# Side-chain substitutions in a nanobody against a CarD-like protein

The starting design is a 114-residue nanobody (VHH) with no reliably predicted position on its target, a CarD-like/TRCF RNAP-interacting domain-containing protein from Pseudoflavonifractor. All structures and outcomes here are computed, not measured.

Target sequence: MFAVGDLIVYSETGVCRVEQVGAPPFDPKAKREYYTLSPLNSRETIYVPVDTQVFMRPILSRAAAEELISRLPEIQRAHVEGRDYRALAQQYREILETHRCEDLVQLIKLVYAKNQHKSRSGKKPSKVDQDYQRRSESLLHGELAAALEIPVESVPDYIHQRLQLKLEAEKNAG

Starting nanobody: QVQLVESGGGLVQAEGSLRLSCLVSGDIFGIYILGWYRQAPGKQREFVARIDYKGSTDYADSVRGRFTISKDNSKKTLYLQMGSLQPEDTAVYYCRLISWVDYWGQGTQVTVSS

Predicted complex (target, then binder):
Amino acid sequence: MFAVGDLIVYSETGVCRVEQVGAPPFDPKAKREYYTLSPLNSRETIYVPVDTQVFMRPILSRAAAEELISRLPEIQRAHVEGRDYRALAQQYREILETHRCEDLVQLIKLVYAKNQHKSRSGKKPSKVDQDYQRRSESLLHGELAAALEIPVESVPDYIHQRLQLKLEAEKNAG
Amino acid sequence: QVQLVESGGGLVQAEGSLRLSCLVSGDIFGIYILGWYRQAPGKQREFVARIDYKGSTDYADSVRGRFTISKDNSKKTLYLQMGSLQPEDTAVYYCRLISWVDYWGQGTQVTVSS
């Protein structure tokens, strides 16, 4: 049961704030309670019954977000089979549907590796890879920004700073 | 796959100079840190120098003032200019890329004779 003010991950929408718990404005006599959700990445409003089967979880804690960032270089990229557009899209969608930040990192790393390979031969990224890169980066950066309480556009610089701290620690652990 | 290929190693006399190169295969976008590490026989690999995507550098105290790290983005190449070389600089030198990945090159031997 989420409370007003909570930040949650809602399905494939991403981070939302719980604005209200109660009867929705379109049915003020409803016996069934609803969450009123405001996505951080849009101006839309979402009404969902509190007993919905749609995926919902709290966002990462600040500590969990920091821990994920510190492990970023060690997280292995995702493994997918085949080159068929439909088969790739299905596998990418299954990764997104885990709703786990580590799985988002694994997908992003796979697409980065594919983009590097294609760039060496002068090829452009595929449409499916571009689409899922954009979607997974948006979800990951949005959640990290919320957990760290920083603007979403600051997430890349934040990650860079944390990686530098990790390398400094390696220097001293020698 | 990302590959890091070091070159420029060899035999050099003490007080000499040498420039190492590391060719980065493929484009690397966004956040990254490139570095040089070295490993002498029977010793652990140690940090030498690093440069990030913004051009900020850092050096181990043992090489500060003698070595210079730089990069040429158009050539996708990392450099280590080594001056005032001493026998204790003898090692295999490795290029390292840290971004969303952590890759190492195969290394290039630098030998400094007395």
């Amino acid at each position: 049961m989420f409370a007003v003010g909570d930040l949650i991950v809602y399905s494939e929408t991403g981070v939302c704030r719980v604005e209200q718990v109660g009867a929705p404005p379109f049915d003020p006599k409803a016996k069934r309670e609803y969450y009123t959700l405001s996505p951080l990445n849009s101006r839309e409003t979402i009404y969902v019954p509190v007993d919905t089967q749609v995926f919902m979880r709290p966002i990462l804690s600040r500590a969990a977000a920091e821990e994920l960032i510190s492990r970023l270089p060690e997280i292995q990229r995702a493994h997918v089979e085949g080159r068929d557009y439909r088969a790739l899209a299905q596998q990418y969608r299954e990764i997104l549907e885990t709703h786990r930040c580590e799985d988002l990192v694994q997908l992003i790393k796979l697409v980065y590796a594919k983009n590097q390979h294609k760039s060496r031969s002068g090829k452009k990224p595929s449409k499916v890879d571009q689409d899922y890169q954009r979607r997974s980066e948006s979800l990951l950066h949005g959640e990290l920004a919320a957990a760290l309480e920083i603007p979403v556009e600051s997430v890349p610089d934040y990650i860079h700073q944390r990686l530098q701290l990790k390398l400094e620690a390696e220097k001293n652990a020698g | 796959q990302v590959q890091l290929v070091e070159s420029g190693g060899g035999l050099v006399q003490a007080e000499g100079s040498l420039r190492l190169s590391c060719l980065v295969s493929g484009d690397i976008f966004g956040i990254y840190i490139l570095g040089w590490y070295r490993q002498a026989p029977g010793k652990q690999r140690e940090f030498v120098a690093r440069i990030d995507y913004k051009g900020s550098t850092d050096y181990a105290d043992s090489v500060r003032g003698r070595f210079t790290i730089s990069k040429d983005n158009s050539k996708k190449t990392l450099y280590l200019q080594m001056g005032s070389l001493q026998p204790e600089d003898t090692a295999v030198y490795y290029c390292r890329l840290i971004s969303w990945v952590d890759y190492w090159g195969q290394g290039t031997q630098v030998t400094v004779s007395s």

Residues are numbered sequentially along each chain, not by an antibody scheme. Each round alters the parent, meaning the best design so far, and is compared with it.

## 1. D102Y

Q: Is D102Y, in the binder's CDR3 loop, likely to harm binding?

A: Yes, it is likely harmful. A small acidic side chain becomes a large aromatic one, but neither design is placed reliably enough for contacts to explain the loss. The starting design remains the parent.

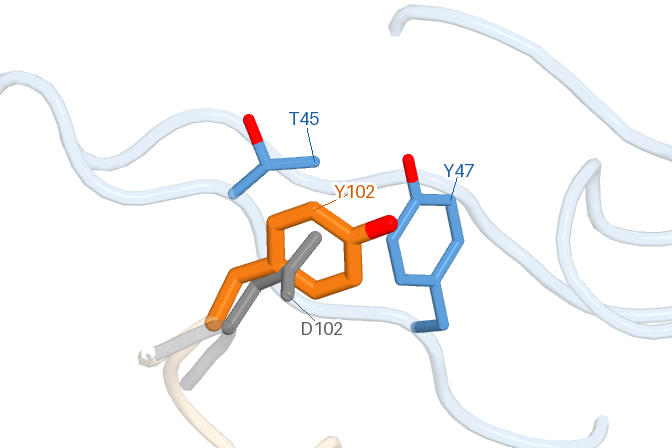
D102Y near target T45 and Y47, with the old binder laid onto the new pose (old side chain gray, new one orange, target residues blue). Only one of the repeated predictions is pictured each time, with dashes for its possible hydrogen bonds; the text counts only contacts that most of the models share.

## 2. Y53E

Q: Is Y53E, in CDR2, predicted to make the binder stickier?

A: No, it is predicted to be less sticky. The substitution trades an aromatic ring for a negative charge. With both poses uncertain, the cause stays open, and the binder keeps Y53.

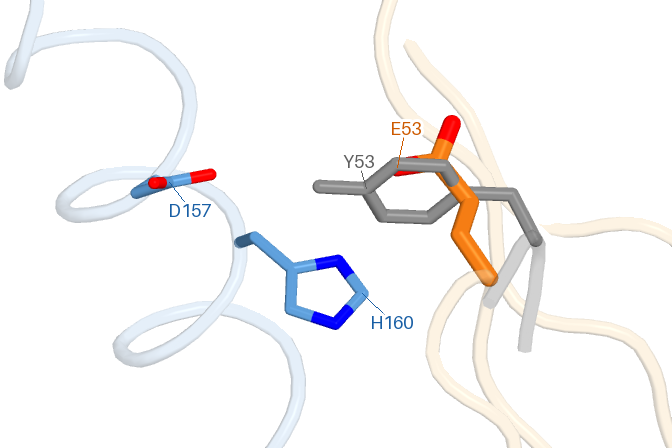
Y53E beside target D157 and H160.

## 3. W100L

Q: Does W100L, in CDR3, weaken the modelled interaction?

A: Yes, the modelled interaction weakens. Leucine is hydrophobic but offers less surface than tryptophan, so size may matter, though neither design has a dependable pose to confirm it. The binder keeps W100.

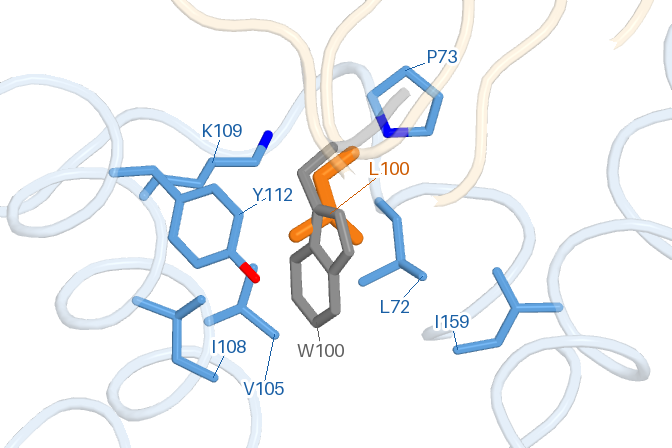
W100L with target L72, P73, V105, I108, K109, Y112 and I159.

## 4. F29Y

Q: Does the binder gain or lose predicted affinity with F29Y, in CDR1?

A: It gains predicted affinity. The parent has no settled pose, whereas the variant rests Y29 against target Y112 and N115. Tyrosine adds only a hydroxyl, which suggests that some polarity suits this position. F29Y is carried forward.

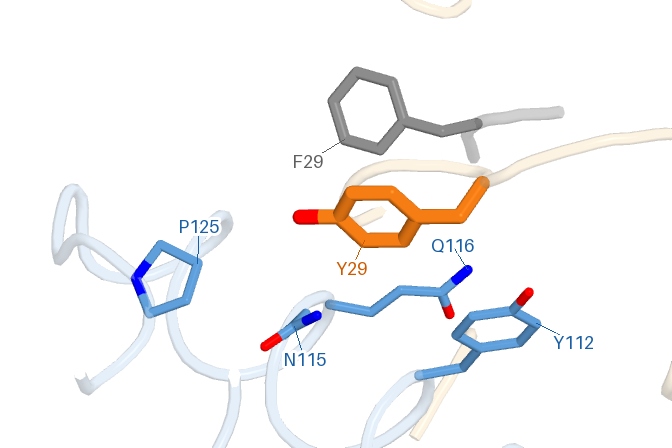
F29Y with target Y112, N115, Q116 and P125.

## 5. Y29N

Q: Would Y29N, at the same CDR1 position, be expected to bind better or worse than the parent?

A: Neither; predicted binding is about the same. Asparagine gives up the packing against target Y112 and N115, and binder D27 loses a hydrogen bond to target S119. The ring's packing therefore seems dispensable, and polarity may be what tyrosine and asparagine both offer over phenylalanine. The parent keeps Y29.

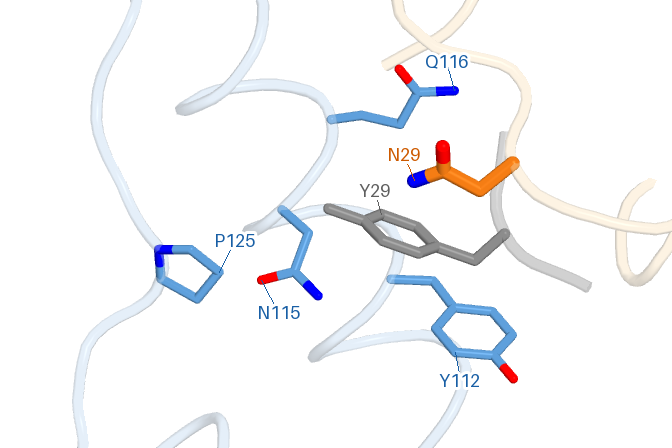
Y29N with target Y112, N115, Q116 and P125.

## 6. V101F

Q: Is V101F, in CDR3, likely to harm binding?

A: No, it is likely beneficial, by a large margin. Valine only grazes target P73, while phenylalanine lies against K109, Y112, A113 and Q116 along a target helix. The larger ring plausibly covers surface that valine cannot reach. Binder Q3 also gains packing and a hydrogen bond with target R120, and binder D27 exchanges its hydrogen bonds to target Q116 and S119 for a backbone bond to S119. V101F joins the parent.

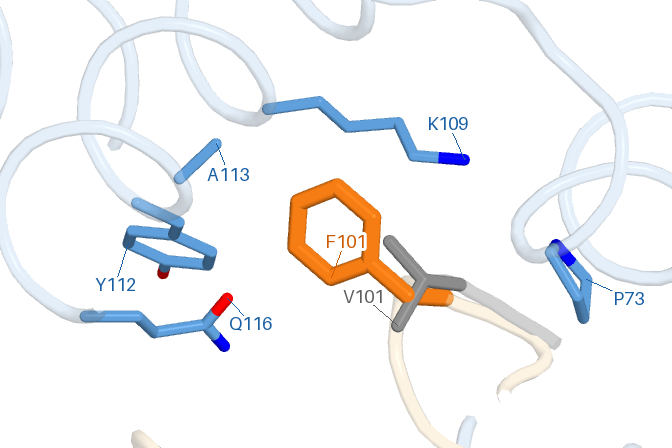
V101F with target P73, K109, Y112, A113 and Q116.

## 7. D52N

Q: Is D52N, in CDR2, predicted to make the binder stickier?

A: No, it is predicted to be far less sticky. Both side chains hydrogen-bond to target H160 and Q164 and pack against H160. The contact losses lie nearby: binder I33 leaves target L163, and binder R50 loses its hydrogen bond to target Q164 and salt bridge with E168. Aspartate's charge may help hold that arginine in position. The parent keeps D52.

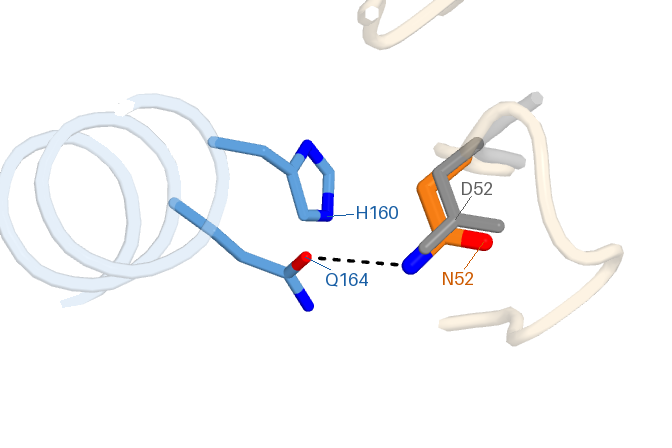
D52N beside target H160 and Q164.

## 8. D58G and S99D

Q: Do D58G in CDR2 and S99D in CDR3 together weaken the modelled interaction?

A: Yes, the modelled interaction weakens greatly. Binder D58 forms a salt bridge with target K171, despite lying near the like-charged E168, and glycine makes no lasting contact. Binder position 99 only brushes target P73 and L163 either way, but aspartate puts a charge near these nonpolar residues. Among other shifts, binder V2 and Q3 lose contact with target Q116 and R120. Either substitution could be responsible, and neither is kept.

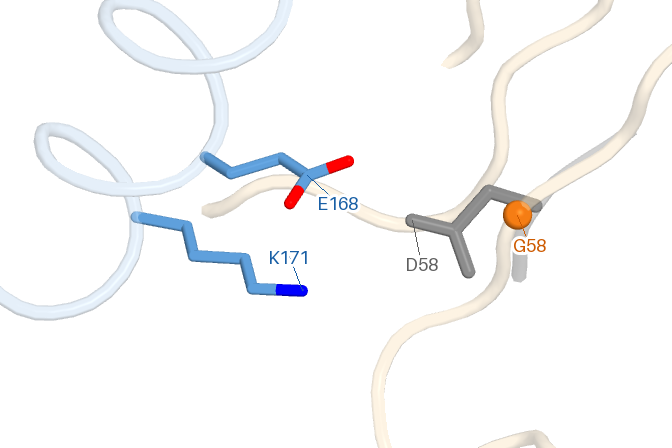
D58G beside target E168 and K171.

## 9. D27T and R96I

Q: Does the binder gain or lose predicted affinity with D27T in CDR1 and R96I in CDR3?

A: It loses a great deal of predicted affinity. In the parent, D27 packs against target S119 and makes a backbone hydrogen bond to it, while binder R96 forms a salt bridge with target E170. The variant can no longer be placed with confidence. Losing the charge pair is a plausible cause, but the two effects cannot be separated. Both substitutions are dropped.

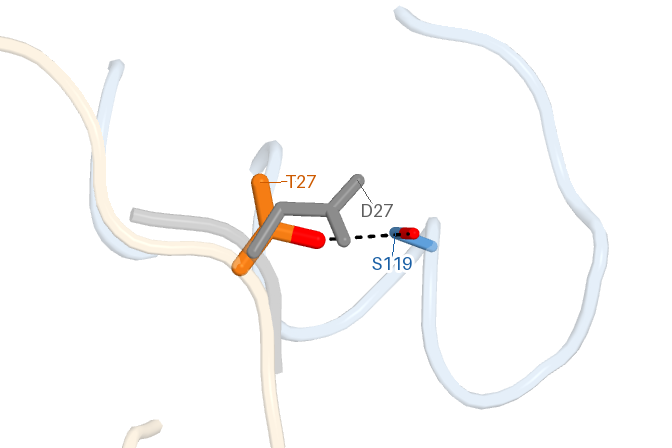
D27T beside target S119.

## 10. I31R and I98F

Q: Would a variant with I31R in CDR1 and I98F in CDR3 be expected to bind better or worse than the parent?

A: It is predicted to bind better. Binder R31 keeps isoleucine's packing against target P156 and H160 and adds a salt bridge with D157. Binder F98 retains target P73 and L167 and also reaches L163 and K166. Elsewhere, CDR1 gains contacts with target I108, Y112 and Q116, while binder V2 and Q3 lose contacts. Charge pairing and broader packing could each help, and this round cannot divide the credit. Both substitutions are carried forward.

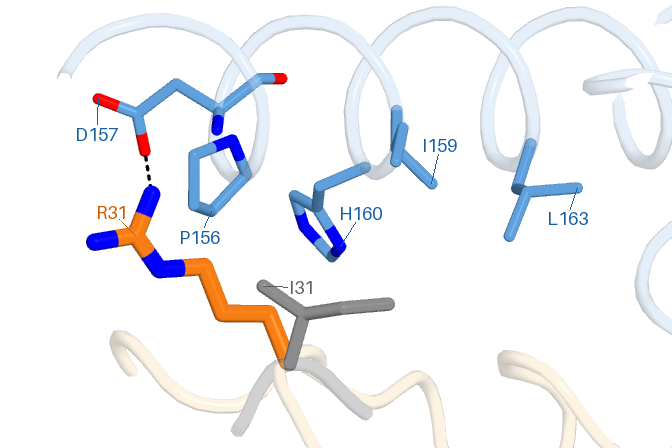
I31R with target P156, D157, I159, H160 and L163.

## 11. Y53Q and D102V

Q: Are Y53Q in CDR2 and D102V in CDR3 together likely to harm binding?

A: Yes, they are likely harmful. Binder Y53 hydrogen-bonds to target D157 and lies against H160, whereas glutamine only skims H160. Binder position 102 stays in marginal contact with target P73. Binder D52 also shifts its packing from target H160 to Q164 and loses its H160 hydrogen bond, and binder R96 loses its salt bridge. The contacts point toward the missing tyrosine, although D102V may contribute. The parent stands.

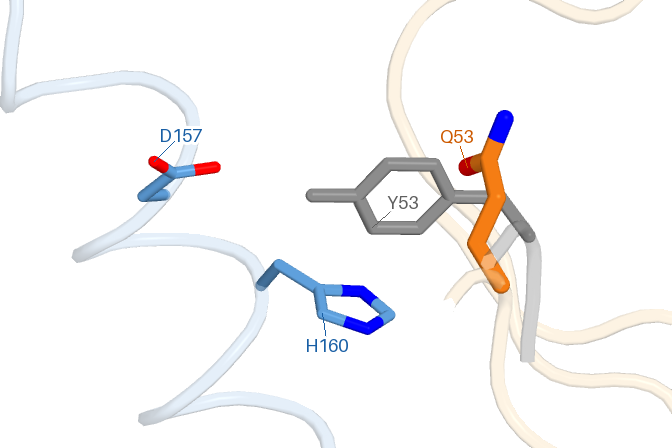
Y53Q beside target D157 and H160.

## 12. R96Y and Y103K

Q: Are R96Y and Y103K, both in CDR3, predicted to make the binder stickier?

A: No, it is predicted to be much less sticky. Binder position 96 trades its salt bridge with target E170 for a glancing touch of L167. Binder position 103 loses a faint contact with target Y112. As in round 9, a large loss accompanies removal of the arginine, but a second substitution again clouds the attribution. Neither is kept.

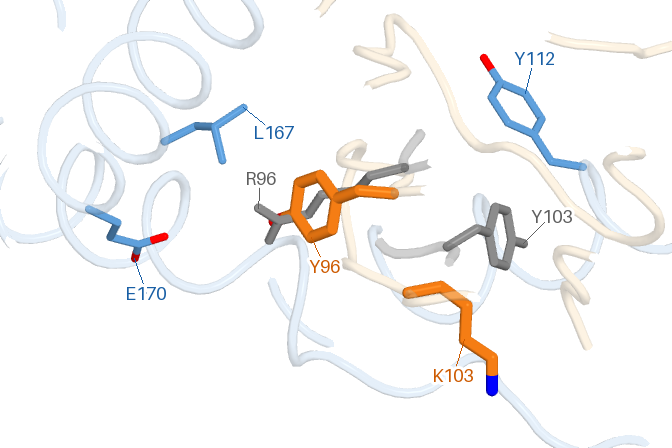
R96Y and Y103K with target Y112, L167 and E170.

## 13. R31L

Q: Does R31L, in CDR1, weaken the modelled interaction?

A: No, the modelled interaction is essentially unaffected. Leucine cannot form the salt bridge with target D157, but it packs against P156, D157 and H160. Covering this patch appears to be enough. That hints that I98F supplies the gain in round 10, though leucine is not the original isoleucine. The parent keeps R31.

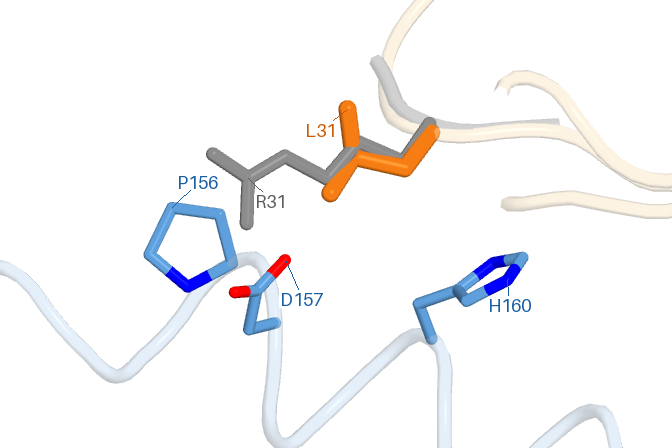
R31L with target P156, D157 and H160.

## 14. Y59G

Q: Does the binder gain or lose predicted affinity with Y59G, in CDR2?

A: Neither; predicted affinity is about unchanged. Tyrosine scarcely reaches target K171, and glycine has no consistent contact, so there is probably little at the interface to lose. The parent keeps Y59.

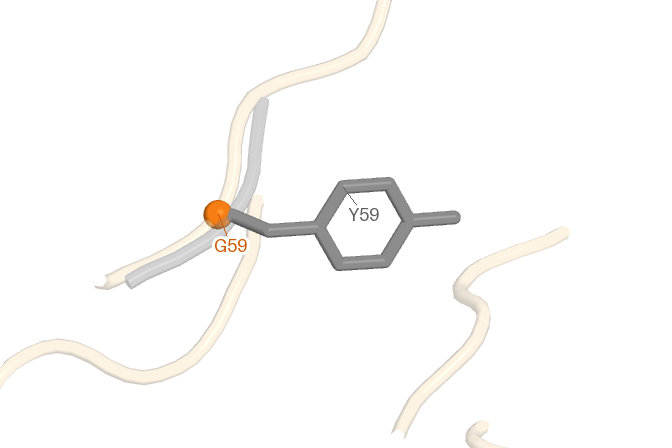
Y59G, with no target residue close enough to be drawn.

## 15. F98A and D102E

Q: Would a variant with F98A and D102E, both in CDR3, be expected to bind better or worse than the parent?

A: It is predicted to bind far worse. Alanine keeps contact with target L167 but loses P73, L163 and K166. Binder D102 merely brushes target P73, while the longer glutamate approaches the like-charged target E74. Lost packing and repulsion may both contribute, and new contacts from CDR1 to target Y112 and L163 do not compensate. Both substitutions are dropped.

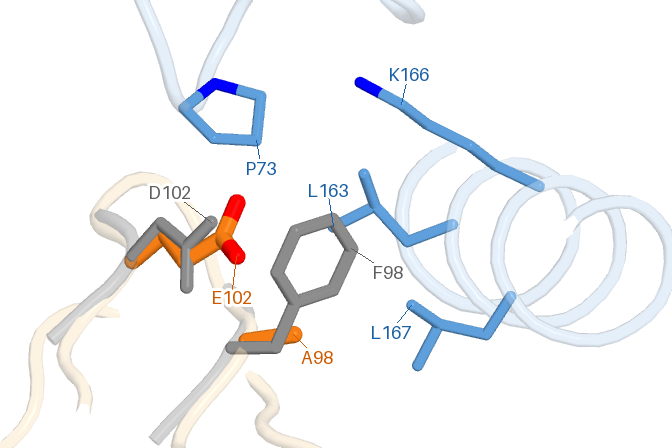
F98A and D102E with target P73, L163, K166 and L167.

## 16. F101R

Q: Is F101R, in CDR3, likely to harm binding?

A: Yes, it is likely very harmful. The parent's F101 packs against target K109 and Y112, and the variant has no trustworthy pose. Arginine removes the ring and would bring a positive charge near target K109. Together with round 6, this suggests a preference for a large, uncharged aromatic side chain. The parent keeps F101.

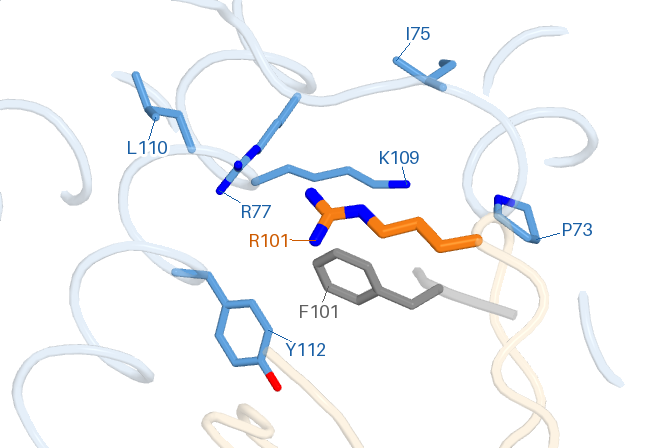
F101R laid onto the parent's pose, with target P73, I75, R77, K109, L110 and Y112.

## The resulting design

The best design is the one from round 10, carrying F29Y, I31R, I98F and V101F. It is predicted to bind far better than the start, with a confidently modelled interface.

Final sequence: QVQLVESGGGLVQAEGSLRLSCLVSGDIYGRYILGWYRQAPGKQREFVARIDYKGSTDYADSVRGRFTISKDNSKKTLYLQMGSLQPEDTAVYYCRLFSWFDYWGQGTQVTVSS

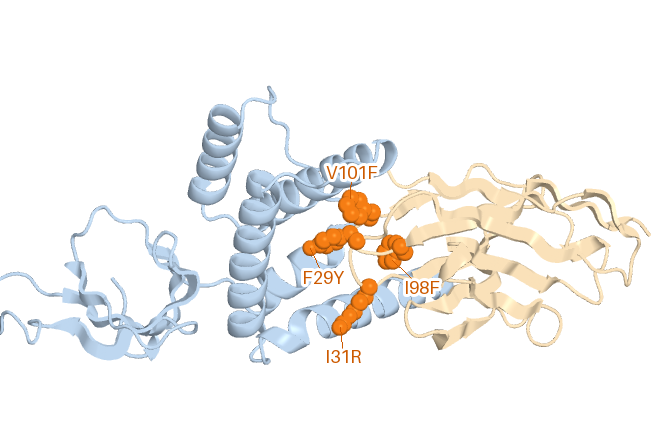
The whole final complex, with the target pale blue, the binder pale orange and side chains that differ from the start as orange spheres.

## What this target wants from a binder

The predictions favor large aromatic CDR3 side chains against the target's helices. The clearest case is binder F101, on target K109 and Y112. Binder W100 sits among target L72, V105, I108, K109 and L140, and leucine fares worse in the starting design. Binder F98 spans target P73, L163, K166 and L167, though its support comes from paired substitutions.

They also favor complementary polar groups along the target's 157–171 stretch. Binder D52 hydrogen-bonds to target H160 and Q164, and even asparagine is a poor replacement. Binder Y53 offers a hydroxyl to target D157 and a ring to H160. Binder R96 and D58 pair with target E170 and K171, respectively, and look worth keeping, although neither is changed alone.

The binder has more freedom at position 29 (tyrosine or asparagine), 31 (arginine or leucine) and 59 (tyrosine or glycine). The predictions argue against shrinking the aromatics at 98, 100 and 101, putting arginine at 101, or neutralizing D52. Binder D102 is also best left alone: it makes little contact, yet every variant that replaces it fares worse.